# Tuning a minibinder against a DUF86 protein

Our target is a DUF86 domain-containing protein from Nitrospirota. Its binding site consists of two stretches where loop meets helix, offering a mix of exposed backbone, hydrophobic side chains and acidic groups.

Target sequence: MTDQSSELLAYIHSQIEEINTIHAQAEKALNAVQGKDHVTKWKRKVVEGLAPYVSEAYLQHITKEWLETTYFVGDVFDELADEVDMCRRHLKKLLKDIQTTGIP

The starting minibinder, 79 residues long: SSEEEIREFDYDRAQLNIIVIRINRFQENGASKEEIDKIIRDAEFLIRRIRNRFSGSLLKALEKIMKILEKMIERLKAQ

The predicted pose of the binder on its target:
Amino acid sequence: MTDQSSELLAYIHSQIEEINTIHAQAEKALNAVQGKDHVTKWKRKVVEGLAPYVSEAYLQHITKEWLETTYFVGDVFDELADEVDMCRRHLKKLLKDIQTTGIP
Amino acid sequence: SSEEEIREFDYDRAQLNIIVIRINRFQENGASKEEIDKIIRDAEFLIRRIRNRFSGSLLKALEKIMKILEKMIERLKAQ
Repeated sequence: MTDQSSELLAYIHSQIEEINTIHAQAEKALNAVQGKDHVTKWKRKVVEGLAPYVSEAYLQHITKEWLETTYFVGDVFDELADEVDMCRRHLKKLLKDIQTTGIP
Repeated sequence: SSEEEIREFDYDRAQLNIIVIRINRFQENGASKEEIDKIIRDAEFLIRRIRNRFSGSLLKALEKIMKILEKMIERLKAQ
């Protein structure tokens, strides 16, 4: 495992923990509107943070999925939960891909 | 189980979500006592109407958001 790969894995783990915290705080405050705003800021930060490591094709894919796609119909708390779950699944898949196939 | 019941369900579900979003906006921006009193009345009326109108799977589908709204009302009343 290269130093660059180790840095990326640590970054991804830290960002999974951060989105979990954002979601938990929104649930505790009963404030899904604020939660969605925090998730949007988190998304932009993570896309920028991945840019030095991942291919342009992967970056374009994640940007489209996270920032250019309208999500789920339902109540605002269900929408927040679905959005957090989607982002978390993408990052967990990225972790697995880095450890098996290499940085996409 | 009729098309009219489904339309009423969809309308009330949308109204629940609208009320929740308005309360979240009040949390962010502040609200007058009169605005808070009104949203509490509107929310309590809507919850009661939903429980009187629907049963079974339709009512169950709305219980989660109604419980969240009830907690929001409780917090607003405590202010």

On the target, one stretch runs from Lys28 to Gln34, with Asp37 nearby, and the other from Gly74 to Asp78. The binder meets both with its first and third helices.

Each step makes one or more swaps in the best binder so far, which we call the parent. All structures and outcomes come from comparing computed predictions, and none is measured.

## Step 1: Asn24 to Met

Asn24, on the binder's first helix, hydrogen-bonds to the target backbone at Leu30, Ala32 and Val33, and rests against target Asn31 and Val33. What swapping it for Met does, basically, is cut predicted binding sharply.

The model finds no reliable placement for the binder, and the parent stays. Methionine lacks a side-chain amide, so lost hydrogen bonds are the likely cause.

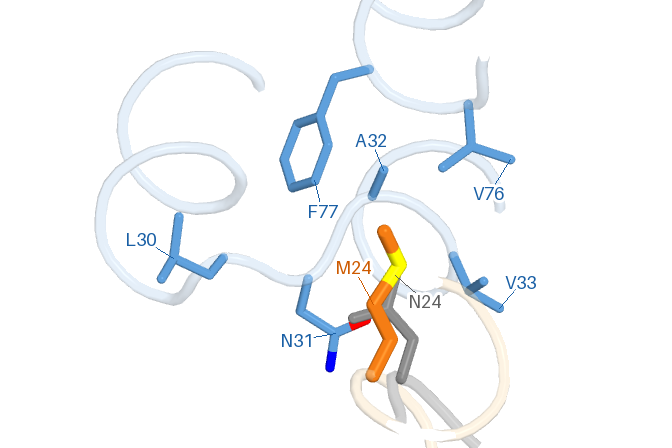
Asn24 to Met, with the old side chain gray, the new one orange, and target Leu30 to Val33, Val76 and Phe77 blue. These views use one predicted model apiece and draw its polar contacts as dashes; the text counts only contacts that most of the models share.

## Step 2: Glu63 to Ser

Glu63, on the binder's third helix, has no lasting contact with the target. Carrying Ser here, the modelled complex appears about as stable as the parent.

Serine makes no steady contact either, which probably explains the tie, although binder Arg25 now leans on target Val33. The swap is not kept.

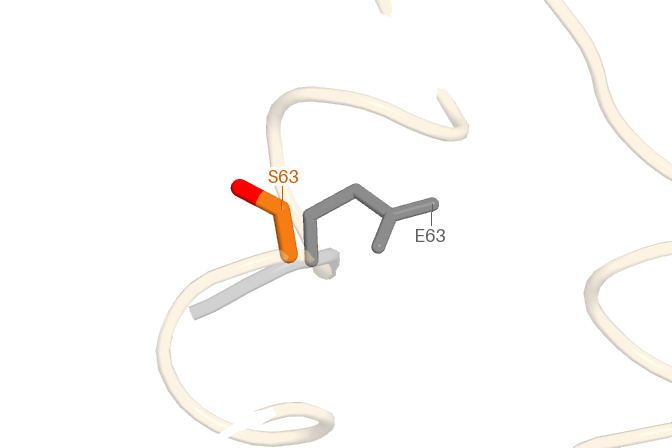
Glu63 to Ser, with no target residue near enough to draw.

## Step 3: Arg75 to Ile

Arg75, on the binder's third helix, hydrogen-bonds to the backbone of target Lys28 and lies against Leu30. The model's verdict on Ile: impaired binding, so the parent stands.

Isoleucine only grazes Leu30, and binder Gln27 loses its packing against target Asn31. The shorter, nonpolar chain presumably misses both arginine's reach and its hydrogen bond.

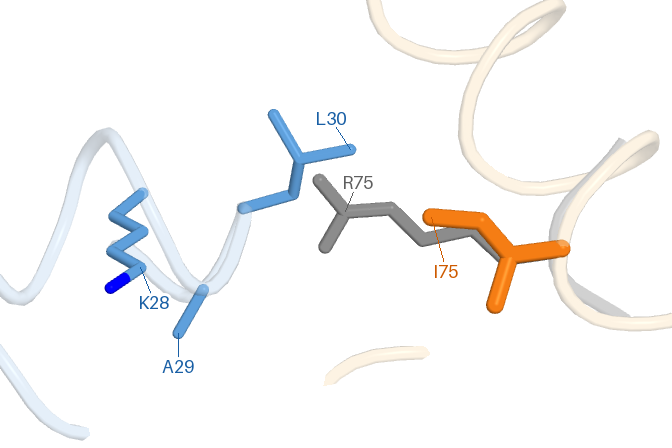
Arg75 to Ile beside target Lys28, Ala29 and Leu30.

## Step 4: Ile21 to Val, Asn24 to Asp, Glu28 to Leu

Along the first helix, Ile21 touches target Val33 and Val76, Asn24 holds the target backbone, and Glu28 hydrogen-bonds to target Asn31 and Gln34. Where these swaps are made, predicted affinity plunges.

No convincing complex emerges, and all three are dropped. Blame cannot be divided, though charged aspartate lacks asparagine's ability to donate side-chain hydrogen bonds.

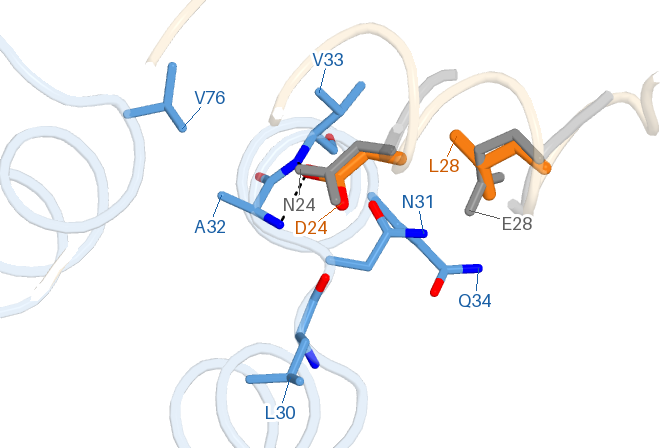
Asn24 to Asp and Glu28 to Leu, with target Leu30 to Gln34 and Val76.

## Step 5: Asn24 to Leu

Here leucine alone replaces the binder's Asn24, partner of the target backbone at Leu30, Ala32 and Val33. Should this swap be adopted, the target is expected to be held far more weakly.

The docking becomes uncertain, and the parent remains. Leucine is close to asparagine in size, which suggests that filling the space is not enough without the polar amide.

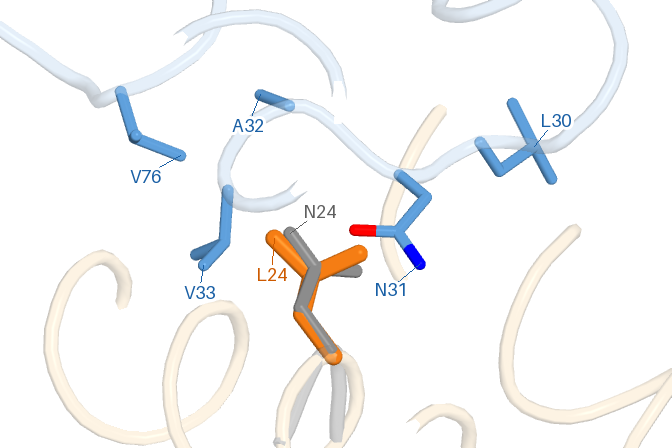
Asn24 to Leu, overlaid on the parent's pose, with target Leu30 to Val33 and Val76.

## Step 6: Asn24 to Leu, Glu28 to Ser, Arg75 to Leu

All three original residues hydrogen-bond to the target: Asn24 and Arg75 to its backbone, Glu28 to its Asn31 and Gln34. What this trio does is greatly reduce predicted binding.

The binder has no dependable position, and the set is discarded. Leu24 had a similar effect alone, so we learn little about its companions.

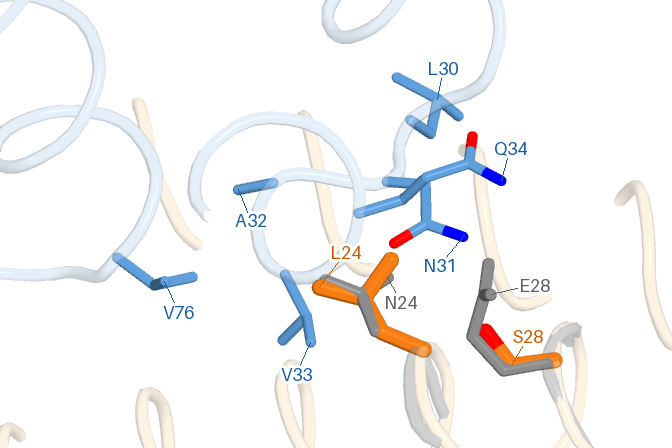
Asn24 to Leu and Glu28 to Ser, overlaid on the parent's pose, near target Leu30 to Gln34.

## Step 7: Ile21 to Met

The binder's Ile21 bridges the site's two stretches by touching target Val33 and Val76. With Met in its place, the modelled complex looks far less stable than the parent, which we keep.

The model cannot settle on an arrangement. Flexible methionine may fit the two valines less well than compact, branched isoleucine.

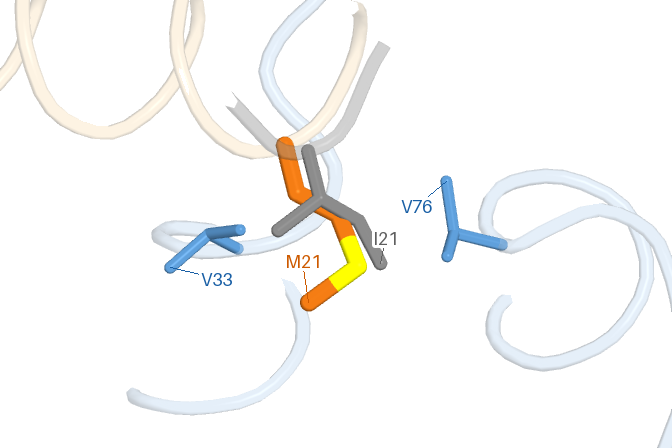
Ile21 to Met beside target Val33 and Val76.

## Step 8: Ile68 to Phe

Ile68, on the binder's third helix, sits against target Phe77. The prediction for Phe: severely impaired binding.

There is no trustworthy complex to inspect, and the swap is dropped. Two aromatic rings can pair well, but this spot may lack room for a second.

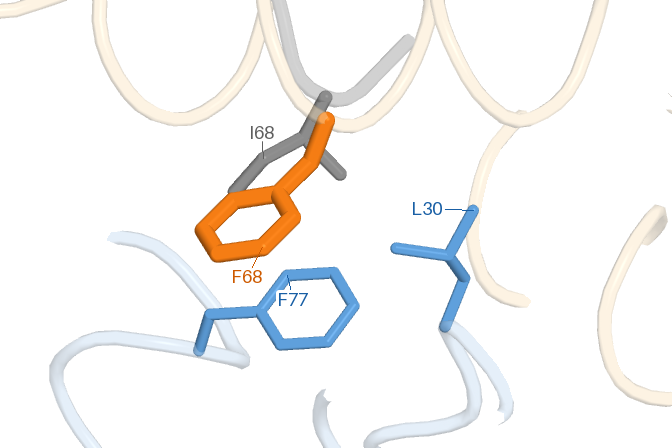
Ile68 to Phe beside target Leu30 and Phe77.

## Step 9: Ile21 to Tyr

Tyrosine now replaces the binder's Ile21, neighbour of target Val33 and Val76. With this swap, predicted affinity falls, and the parent stays.

Tyr21 keeps the contact with Val33 but loses Val76, again suggesting that shape matters. The contacts do not explain why it costs less than methionine.

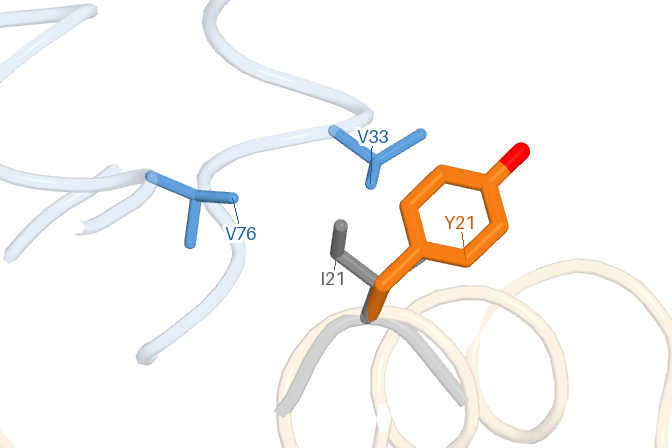
Ile21 to Tyr beside target Val33 and Val76.

## Step 10: Glu28 to His, Lys71 to Glu, Arg75 to Leu

Binder Glu28 hydrogen-bonds to target Asn31 and Gln34. On the third helix, Lys71 brushes target Leu30, while Arg75 engages Leu30 and the Lys28 backbone. Should these swaps be adopted, the model expects a much weaker hold on the target.

No clear binding mode survives, and none is kept. Losing arginine may contribute, as in step 3, but no swap is isolated.

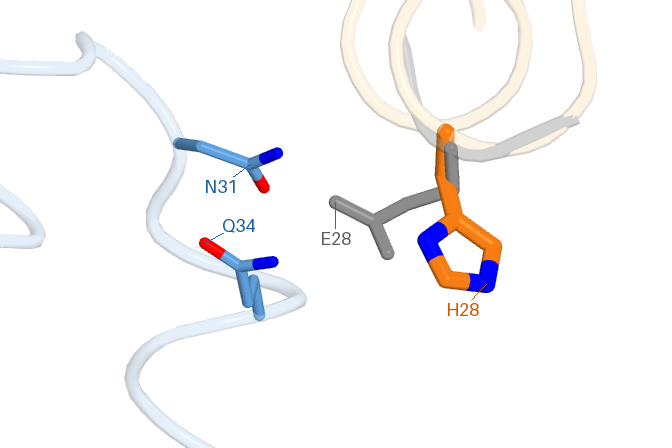
Glu28 to His, overlaid on the parent's pose, with target Asn31 and Gln34.

## Step 11: Asn24 to Asp, Arg25 to Asn, Arg75 to Phe

Binder Asn24 and Arg75 both bond to the target backbone, and Arg25, on the first helix, just skims target Val33. The net effect is a steep drop in predicted binding.

The binder's placement is unresolved, so the parent continues. Removing both sets of backbone hydrogen bonds is a plausible reason.

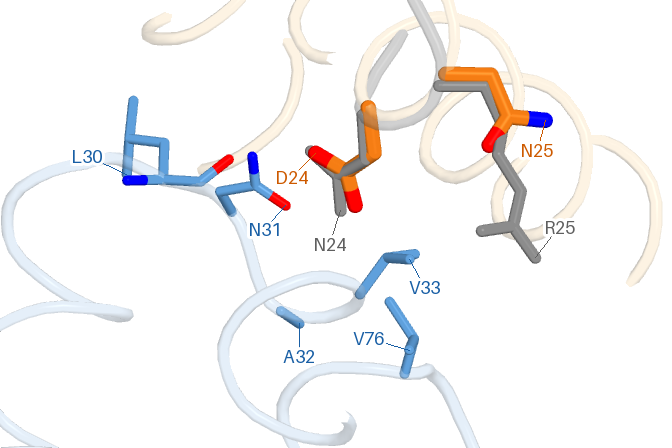
Asn24 to Asp and Arg25 to Asn, overlaid on the parent's pose, near target Leu30 to Val33.

## Step 12: Met72 to Leu

Met72, on the binder's third helix, nestles against target Leu30 and Phe77. Carrying Leu, the modelled complex appears more stable, and this design becomes the parent.

Leu72 keeps only the Leu30 contact, but binder Lys71 now presses on Leu30 too, and Arg75 gains a hydrogen bond to the backbone of target Ala29. Meanwhile, binder Val20 loses target Phe77, and Asn24 loses its bond to target Val33. Leucine may let the third helix sit more snugly around Leu30, outweighing those losses.

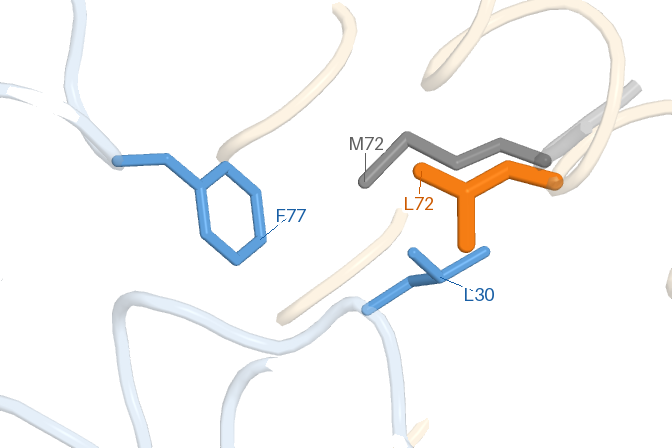
Met72 to Leu beside target Leu30 and Phe77.

## Step 13: Tyr11 to Glu, Glu63 to Ser, Ile65 to Leu

Neither Tyr11, on the first helix, nor Glu63 steadily touches the target, while Ile65, on the third, meets target Asp75. Model output for the combination: improved binding, so all three join the parent.

Leu65 still meets Asp75, Glu11 and Ser63 make no lasting contact, and binder Asn24 adds a hydrogen bond from its own backbone to target Asn31. A subtle repositioning is possible, but the contacts do not reveal which swap matters.

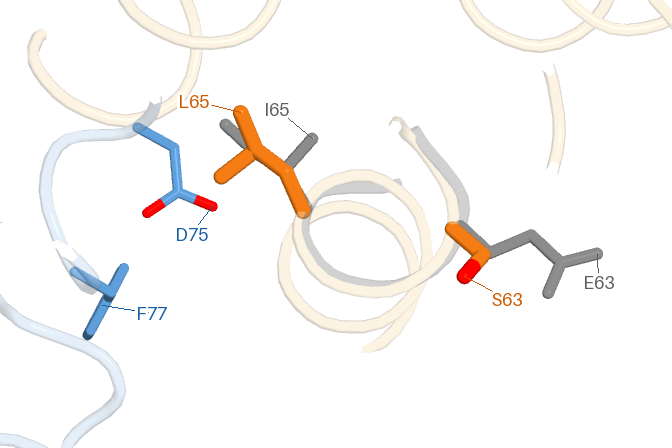
Ile65 to Leu and Glu63 to Ser, with target Asp75 and Phe77.

## Step 14: Asn24 to Arg, Glu28 to Gln, Leu65 to Tyr

In this parent, Asn24 bonds to target Leu30, Asn31 and Ala32, Glu28 engages target Asn31 and Gln34, and Leu65 touches target Asp75. Where these swaps are made, computed affinity tumbles.

The model cannot dock the binder with confidence, and the set is rejected. Arginine may be too long for asparagine's niche, though the other swaps could share the blame.

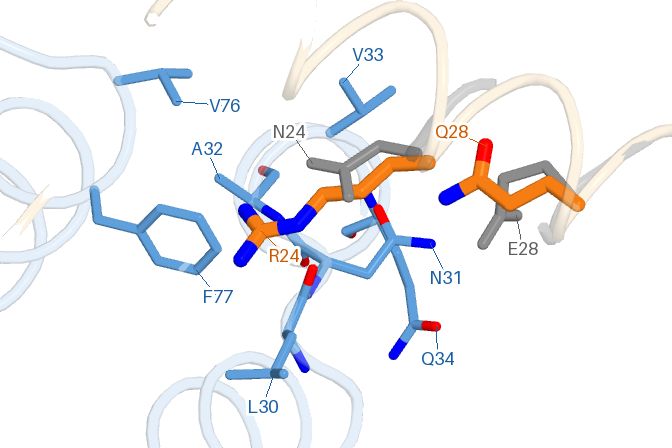
Asn24 to Arg and Glu28 to Gln, with target Leu30 to Gln34, Val76 and Phe77.

## Step 15: Glu28 to Met, Leu46 to Val, Ser55 to Ala

Binder Glu28 hydrogen-bonds to target Asn31 and rests on Gln34. Leu46, on the binder's second helix, and Ser55, in a loop, have no steady target partner. With these swaps, the target is predicted to be held more tightly, and all three carry forward.

Met28 lies across target Asn31, Val33 and Gln34, and binder Asn24 regains its bond to the Val33 backbone. Broader packing may more than repay the lost hydrogen bond, although Val46 and Ala55, still off the interface, could help through the fold.

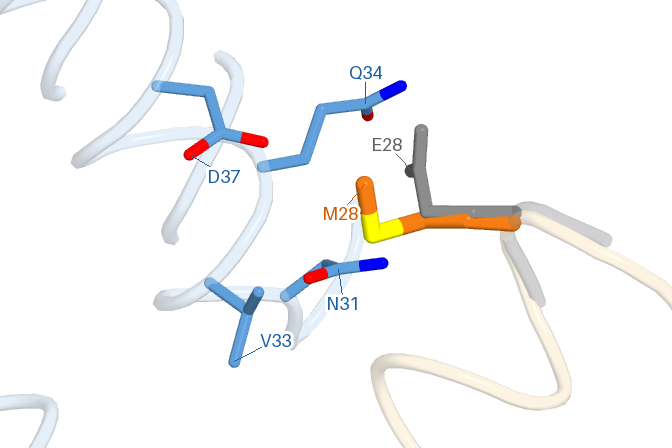
Glu28 to Met beside target Asn31, Val33, Gln34 and Asp37.

## Step 16: Asn24 to Ser, Gln27 to Glu, Arg75 to Leu

All three binder residues grip the target backbone: Asn24 at Leu30, Ala32 and Val33, Gln27 (first helix) at Ala29, and Arg75 at Lys28 and Ala29. What replacing them does, basically, is slash predicted binding, so the parent stands.

The binder shifts, and none of the new residues keeps a steady contact. Those hydrogen bonds probably worked together to fix its position.

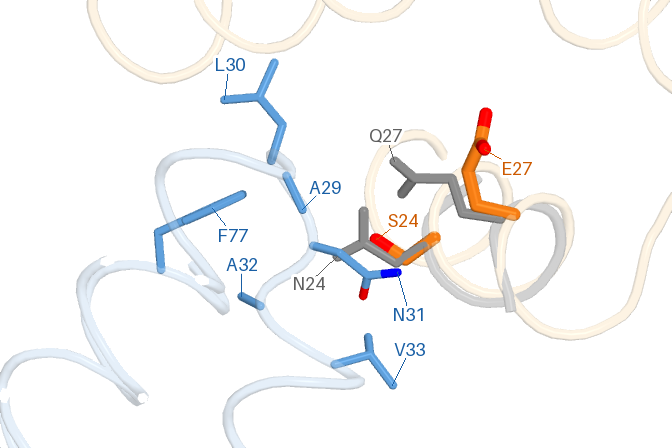
Asn24 to Ser and Gln27 to Glu, with target Ala29 to Val33 and Phe77.

## What this target wants

The best design comes from step 15, with predicted binding far better than at the start. It carries Tyr11 to Glu, Glu28 to Met, Leu46 to Val, Ser55 to Ala, Glu63 to Ser, Ile65 to Leu and Met72 to Leu, and its interface is modelled with confidence.

Final sequence: SSEEEIREFDEDRAQLNIIVIRINRFQMNGASKEEIDKIIRDAEFVIRRIRNRFAGSLLKALSKLMKILEKLIERLKAQ

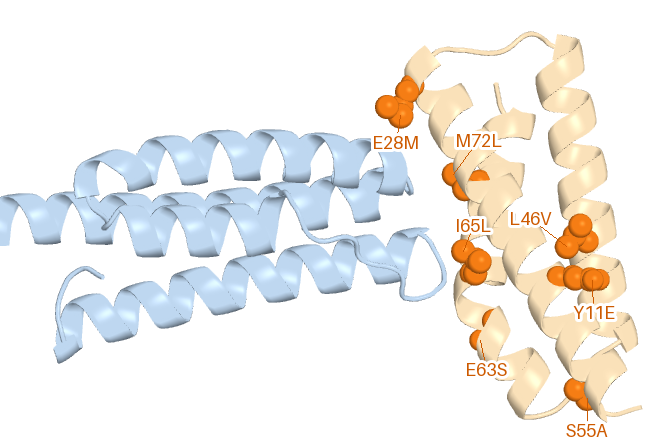
The final complex, with the target pale blue, the binder pale orange, and side chains that differ from the start as orange spheres.

Above all, the predictions favor hydrogen-bond donors facing the target's exposed backbone from Lys28 to Val33. Binder Asn24 is central, supported by Gln27 and Arg75. At the other stretch, binder Asn17 bonds to the backbone of target Val76, and Lys64 forms a salt bridge with target Asp78, though neither position was varied.

Around these, the predictions favor aliphatic side chains of matching shape: Ile21 against target Val33 and Val76, Val20 and Ile68 against target Phe77, and Leu72 against target Leu30. Binder Met28 and Leu65 also fit, though each arrived with other swaps.

They disfavor replacing the binder's Asn24, trading Arg75 for a nonpolar residue, and putting Met or Tyr at position 21 or Phe at position 68.